Designing a nanobody against FecR

Our target is the Fec operon regulator FecR from Enterobacteriaceae, a signalling protein involved in ferric citrate uptake. The site is a surface where a strand, a helix and their neighbouring loops come together, and the binder is a nanobody of 118 residues.

Here is the target sequence, which may be one domain of the protein: MTRVQAGTKGILSFSDKPLGEVIATLSRYRNGVLRCDPAVAGLRLSGTFPLKNTDAILNVIAQTLPVKIQSITRYWINISPL

And here is the starting nanobody: QVQLQESGGGLVQAGGSLRLSCAASGSISSDDTMGWYRQAPGKEREFVAAISSVGTTAYADSVKGRFTISRDNAKNTVYLQMNSLKPEDTAVYYCAVRDIYRLDYLYWGQGTQVTVSS

A model of the two together, with the target as the first chain:
Amino acid sequence: MTRVQAGTKGILSFSDKPLGEVIATLSRYRNGVLRCDPAVAGLRLSGTFPLKNTDAILNVIAQTLPVKIQSITRYWINISPL
Amino acid sequence: QVQLQESGGGLVQAGGSLRLSCAASGSISSDDTMGWYRQAPGKEREFVAAISSVGTTAYADSVKGRFTISRDNAKNTVYLQMNSLKPEDTAVYYCAVRDIYRLDYLYWGQGTQVTVSS
């Protein structure tokens, strides 16, 4: 049974959330490991994002906060201080 | 080349408010992220707040609920509303623009002094 895509909207919205929680939420929609370095986990983020491309969400995070996205392997991504 | 001009700093009593502005000019993209950093004497420059071109906002935990960042894309201007100011907010505040094509590259303003007396 295919889920009705229009019914889910596929939108994530964060209001003043710690980055660590944002990253934990994103990892539920991805294969592999998405790790947030404790040094940046307390940074606060607000925004609304379409879910269909979580890589695009990570790019906006890297554009907005002083963090870098580092692929250890294709299934292990680390978010760390810039 | 990008030029950033900060304004709005000054001396204020604890509990007070200030509004910082930073106008950007030159070779700036409307897609670039704008933000604020600060540096207290003897400390490293630290992130305060940023706002992306699409309105995503981010704050350091130390200023959450007290500071509000906003931008006017038509004027290439970013604002920082600072409420409930504390002596530990005393620092030089720097406007920053992040190059979205080189994410480790920041353009910096000259800074504006904010002093919060107790």

Residues are numbered sequentially along each chain, without an antibody numbering scheme. All the structures and binding outcomes here come from computation, not measurement.

At the start, the binder's CDR2 runs alongside the target strand that carries R44 and S46, while CDR1 and CDR3 meet the helix around target Q63. From the framework, binder F47 rests on target L43 and P66, and binder D61 forms a salt bridge with target R44.

We begin with T33P, T56S and I100R, which together are predicted to be severely damaging. In the binder, T33 of CDR1 hydrogen-bonds to the backbone of target Q63, T56 of CDR2 lies against target L45, V60 and T64, and I100 of CDR3 has no steady partner. Proline removes a hydroxyl and serine a methyl group, so either could matter, but the variant cannot be placed reliably on the target.

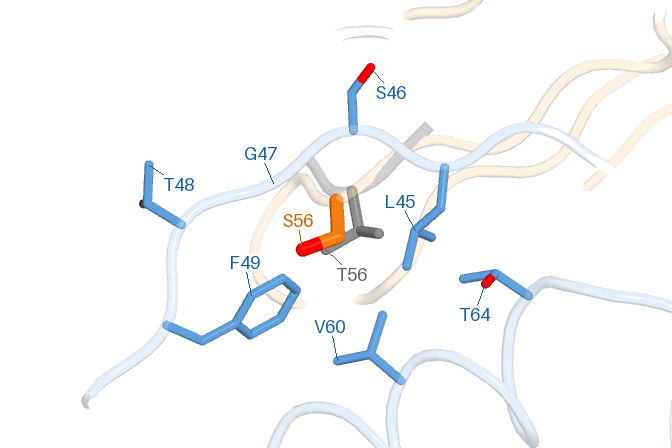
T56S near target L45, V60 and T64, with the old side chain in gray, the new one in orange and target residues in blue. Throughout, dashed lines are the polar contacts of just the one model drawn; the text counts only contacts that most of the models share.

The combination of T33V, V54I and Y105K is far inferior by the score, and its position on the target is uncertain. Binder V54 in CDR2 and Y105 in CDR3 have no stable contacts to lose, so suspicion falls on valine's inability to make the hydrogen bond to target Q63.

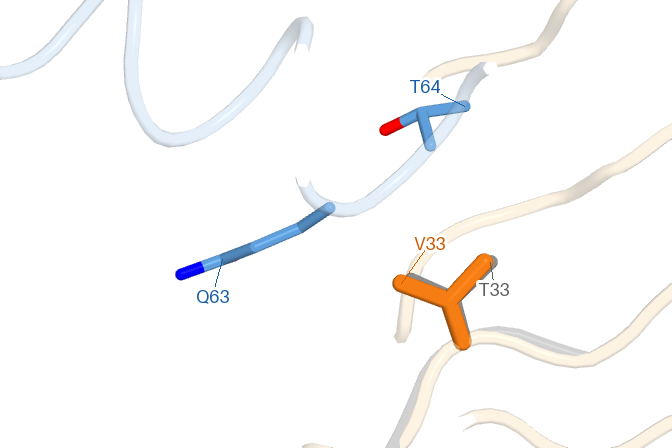
T33V beside target Q63 and T64, with the variant laid onto the earlier pose.

With T56N, T57D and R98K, the predicted effect is strongly negative. Binder T57 in CDR2 pairs backbone to backbone with target S46, while R98 in CDR3 hydrogen-bonds to the backbone of target Q63 and L65. Lysine keeps the charge but lacks arginine's branched, multi-donor tip, and asparagine brings an amide into a largely nonpolar spot. No convincing complex emerges, and we cannot separate the causes.

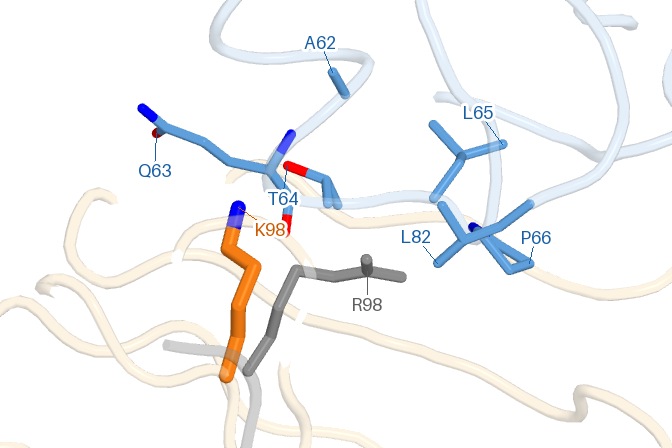
R98K near target Q63 and L65, overlaid on the earlier pose.

T57K alone is predicted to be tolerated, scoring about the same as the start. The bond to target S46 survives, as we might expect when only backbone atoms make it, and binder T56 picks up a contact with target F49. The starting sequence remains the best design so far.

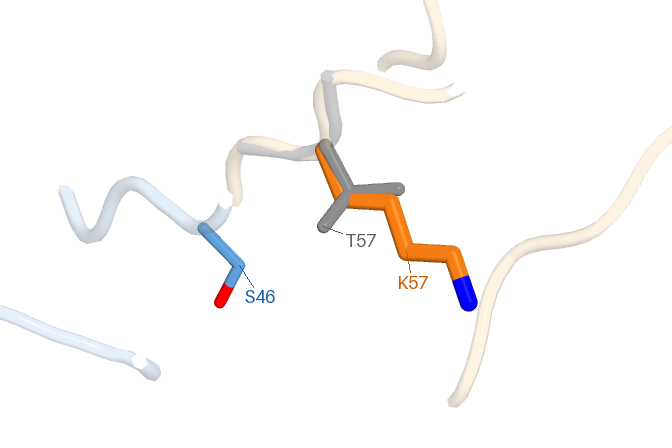
T57K beside target S46.

A variant carrying Y59T, R98V and I100M underperforms badly in silico, with no dependable binding geometry. Binder Y59 in CDR2 pairs with target R44 through its backbone, which threonine could in principle do too. Valine, however, cannot replace the hydrogen bonds of R98, making it a plausible culprit.

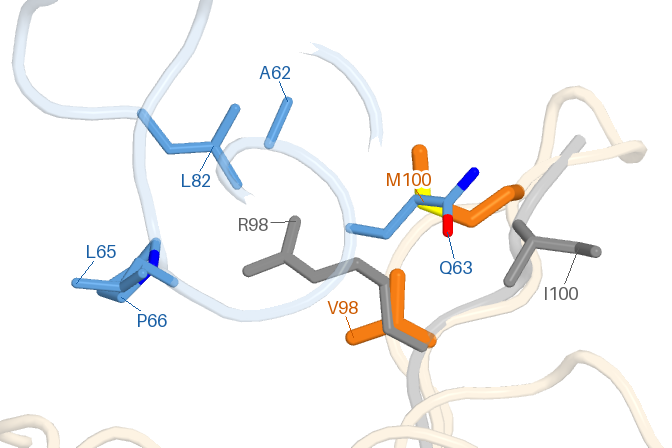
R98V and I100M near target A62, Q63 and L65, superimposed on the earlier pose.

The single mutation A58S is predicted to bind much more weakly. This CDR2 alanine sits against target L65, and with serine the complex is no longer well defined. The added hydroxyl is small, so the likely problem is polarity against a hydrophobic neighbour.

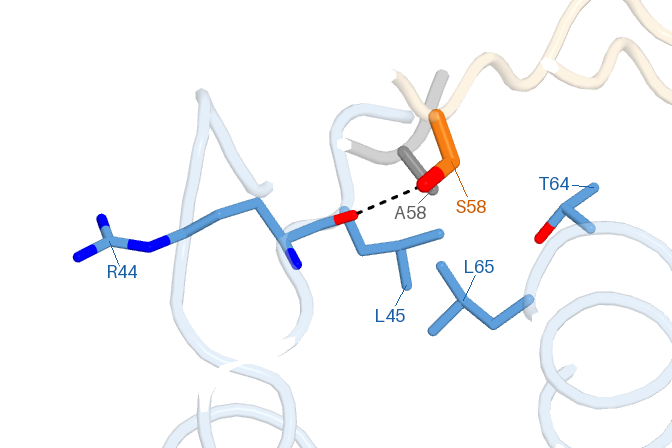
A58S near target L45, T64 and L65.

For A58Y, the predicted effect is also sharply negative. The methyl group facing target L65 becomes a whole aromatic ring, and no trustworthy placement is found. There is probably too little room beside the paired strands.

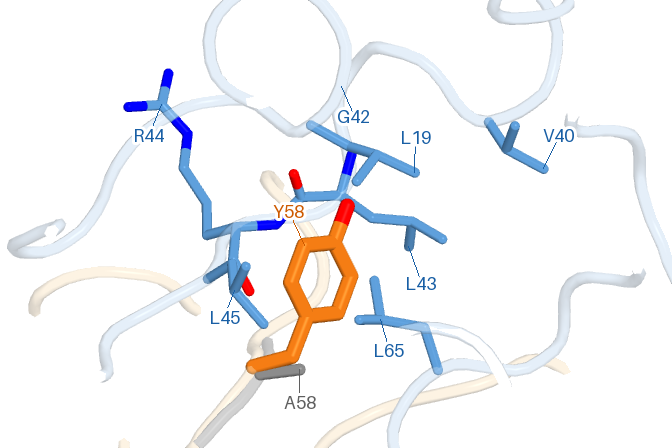
A58Y among target L43, L45 and L65, laid onto the earlier pose.

A58W, in turn, is far inferior to alanine by the score and leaves the docking unresolved. Tryptophan offers target L65 plenty of nonpolar surface, but that seems of little use if it cannot fit. Together, these substitutions suggest that the position needs to be both small and nonpolar.

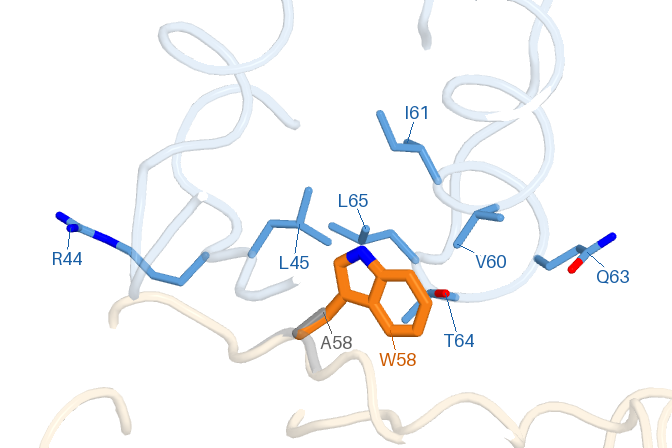
A58W near target L45, T64 and L65, overlaid on the earlier pose.

Combining G55Q, A58T and I100E is predicted to be very damaging. Binder G55 in CDR2 only grazes target S46, and I100 has no regular partner. Threonine adds both bulk and polarity next to target L65, which fits our reading of position 58, although the other mutations may share in the loss of a clear binding mode.

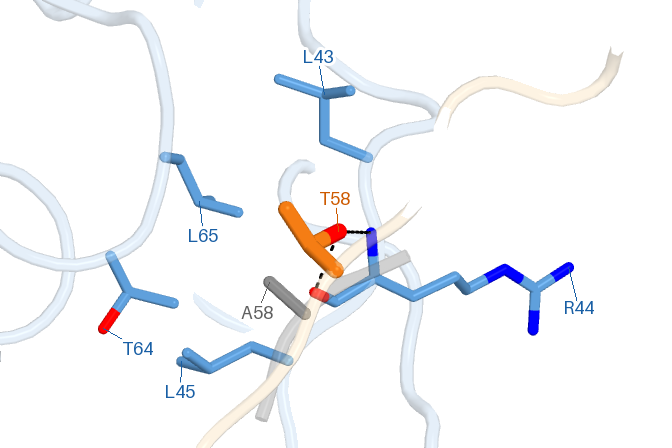
A58T near target L45, T64 and L65.

T33N by itself underperforms by a wide margin in silico, and the model cannot settle on a complex. Asparagine can donate hydrogen bonds, but its reach and shape differ from threonine's. The bond to the backbone of target Q63 appears to need a precisely placed donor.

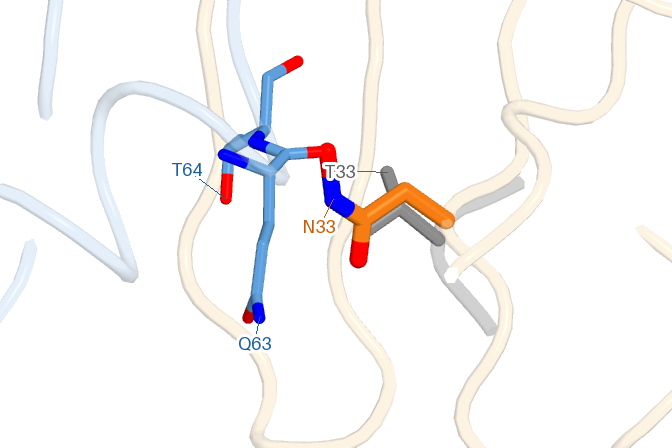
T33N beside target Q63 and T64.

Taken alone, T33V is predicted to bind far more weakly, again without a reliable placement. Valine is nearly threonine's shape, with a methyl in place of the hydroxyl, so this points to the hydrogen bond with target Q63. It could also account for the earlier triple variant containing T33V.

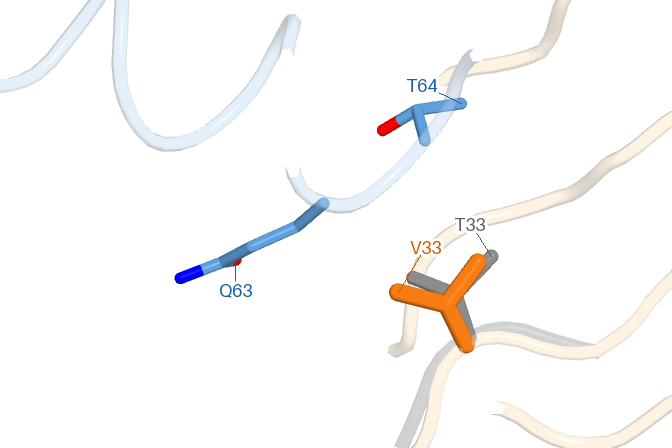
T33V next to target Q63 and T64, superimposed on the earlier pose.

Now take D32N, T57K and Y59Q, which together outperform the start in silico. Binder N32 in CDR1, like the aspartate before it, makes no steady contact, and K57 keeps the backbone pairing with target S46. Binder Q59 retains its backbone bond to target R44, and now also leans on that residue and hydrogen-bonds to target D16. Elsewhere, binder T33 gains contact with target T64 and binder K64 with target D16, while binder T56 loses target L45 and binder L103 loses target A62.

Since T57K alone changes little, the new glutamine contacts are the likeliest explanation, though Y59Q is not tested separately. All three mutations are carried forward in the best design so far.

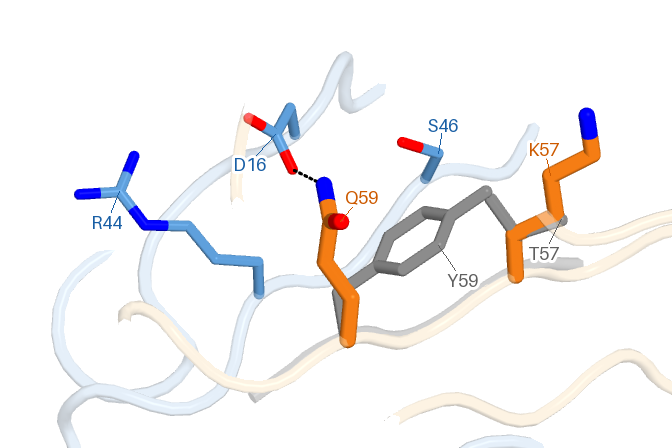
T57K and Y59Q with target D16, R44 and S46.

On this background, R98T has a large negative predicted effect. Here the binder's arginine hydrogen-bonds to the backbone of target A62, Q63 and L65, where the helix ends and carbonyl groups are typically exposed. Threonine is presumably too short to reach them, and the complex loses its definition.

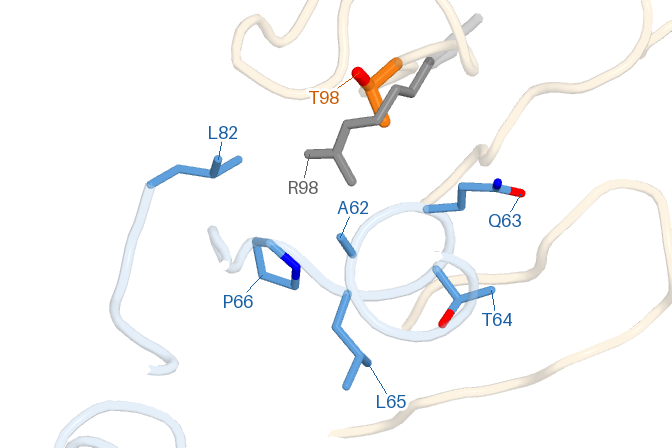
R98T near target A62, Q63 and L65.

T56I is predicted to be advantageous. The binder's threonine touches target F49, V60 and T64, and isoleucine keeps these while adding target G47. A larger, fully nonpolar side chain probably fills this patch better, even though binder R98 gives up its bond to target L65. We keep the mutation, and this becomes the best design so far.

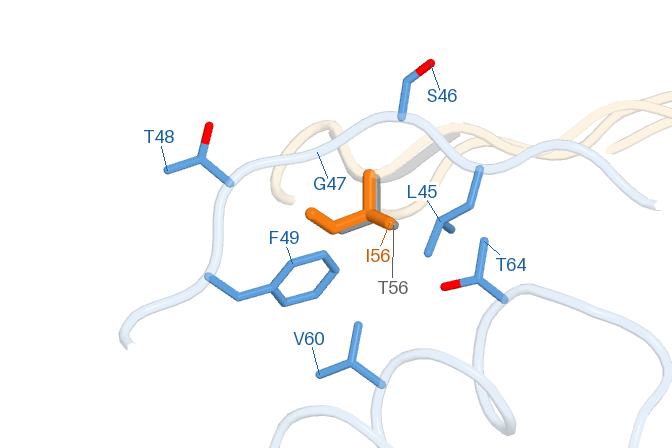
T56I among target G47, F49, V60 and T64.

Together, T33E, I56T and I100L are far inferior by the score, with no credible docked arrangement. They replace the hydroxyl that bonds to target Q63, undo the improved packing at binder position 56, and alter I100, which now touches target Q63. Earlier designs dock with T56, so the longer, charged glutamate is the stronger suspect.

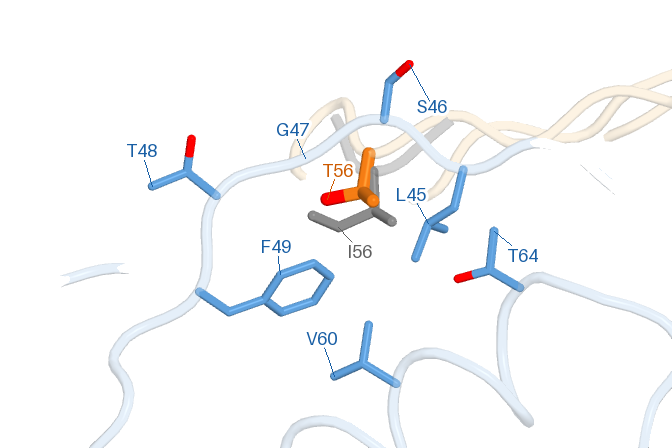
I56T near target G47, F49, V60 and T64, laid onto the earlier pose.

The set Q59Y, R98T and I100H is predicted to bind much more weakly, and its placement is doubtful. It removes the glutamine that bonds to target D16, the arginine that bonds to target A62 and Q63, and the isoleucine resting on target Q63. R98T is damaging alone and may be explanation enough.

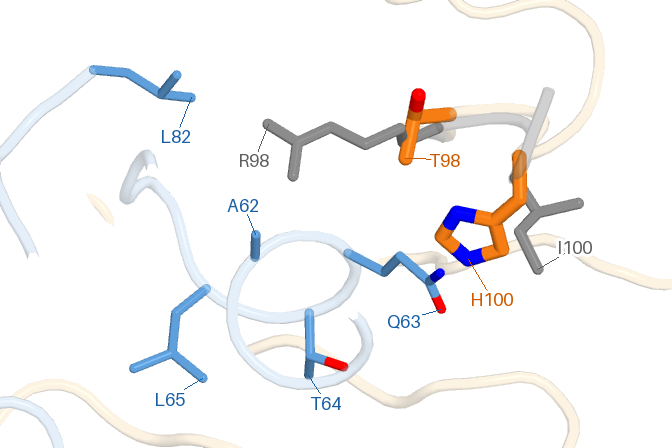
I100H and R98T near target A62 and Q63, overlaid on the earlier pose.

The overall best design therefore carries D32N, T56I, T57K and Y59Q. It is far superior to the start by the score, although its predicted interface is only moderately confident.

Its sequence is: QVQLQESGGGLVQAGGSLRLSCAASGSISSDNTMGWYRQAPGKEREFVAAISSVGIKAQADSVKGRFTISRDNAKNTVYLQMNSLKPEDTAVYYCAVRDIYRLDYLYWGQGTQVTVSS

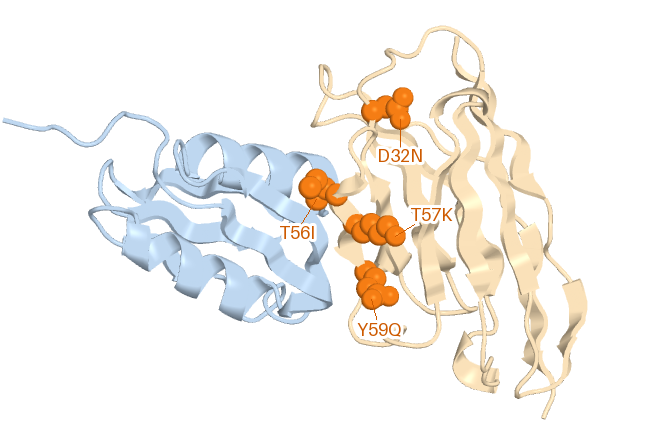
The whole final complex, with the target in pale blue, the binder in pale orange and side chains that differ from the start as orange spheres.

So what does this target want? The predictions favor a CDR2 that pairs through its backbone with target R44 and S46. Along it, they favor hydrophobic isoleucine at binder position 56 against target F49 and V60, either threonine or lysine at 57, and small, nonpolar alanine at 58 against target L65. Glutamine at 59, reaching target D16, is favored as part of a combination.

At the helix, the predictions favor the hydroxyl of binder T33 and the long, hydrogen-bonding arginine at 98, both addressing the target's backbone. Binder F47, D61, K64 and L103 complete the interface but are never varied, and I100 is never changed alone, so their preferences remain open. What the predictions disfavor most clearly is adding bulk or polarity at 58, replacing threonine at 33, and shortening the arginine at 98.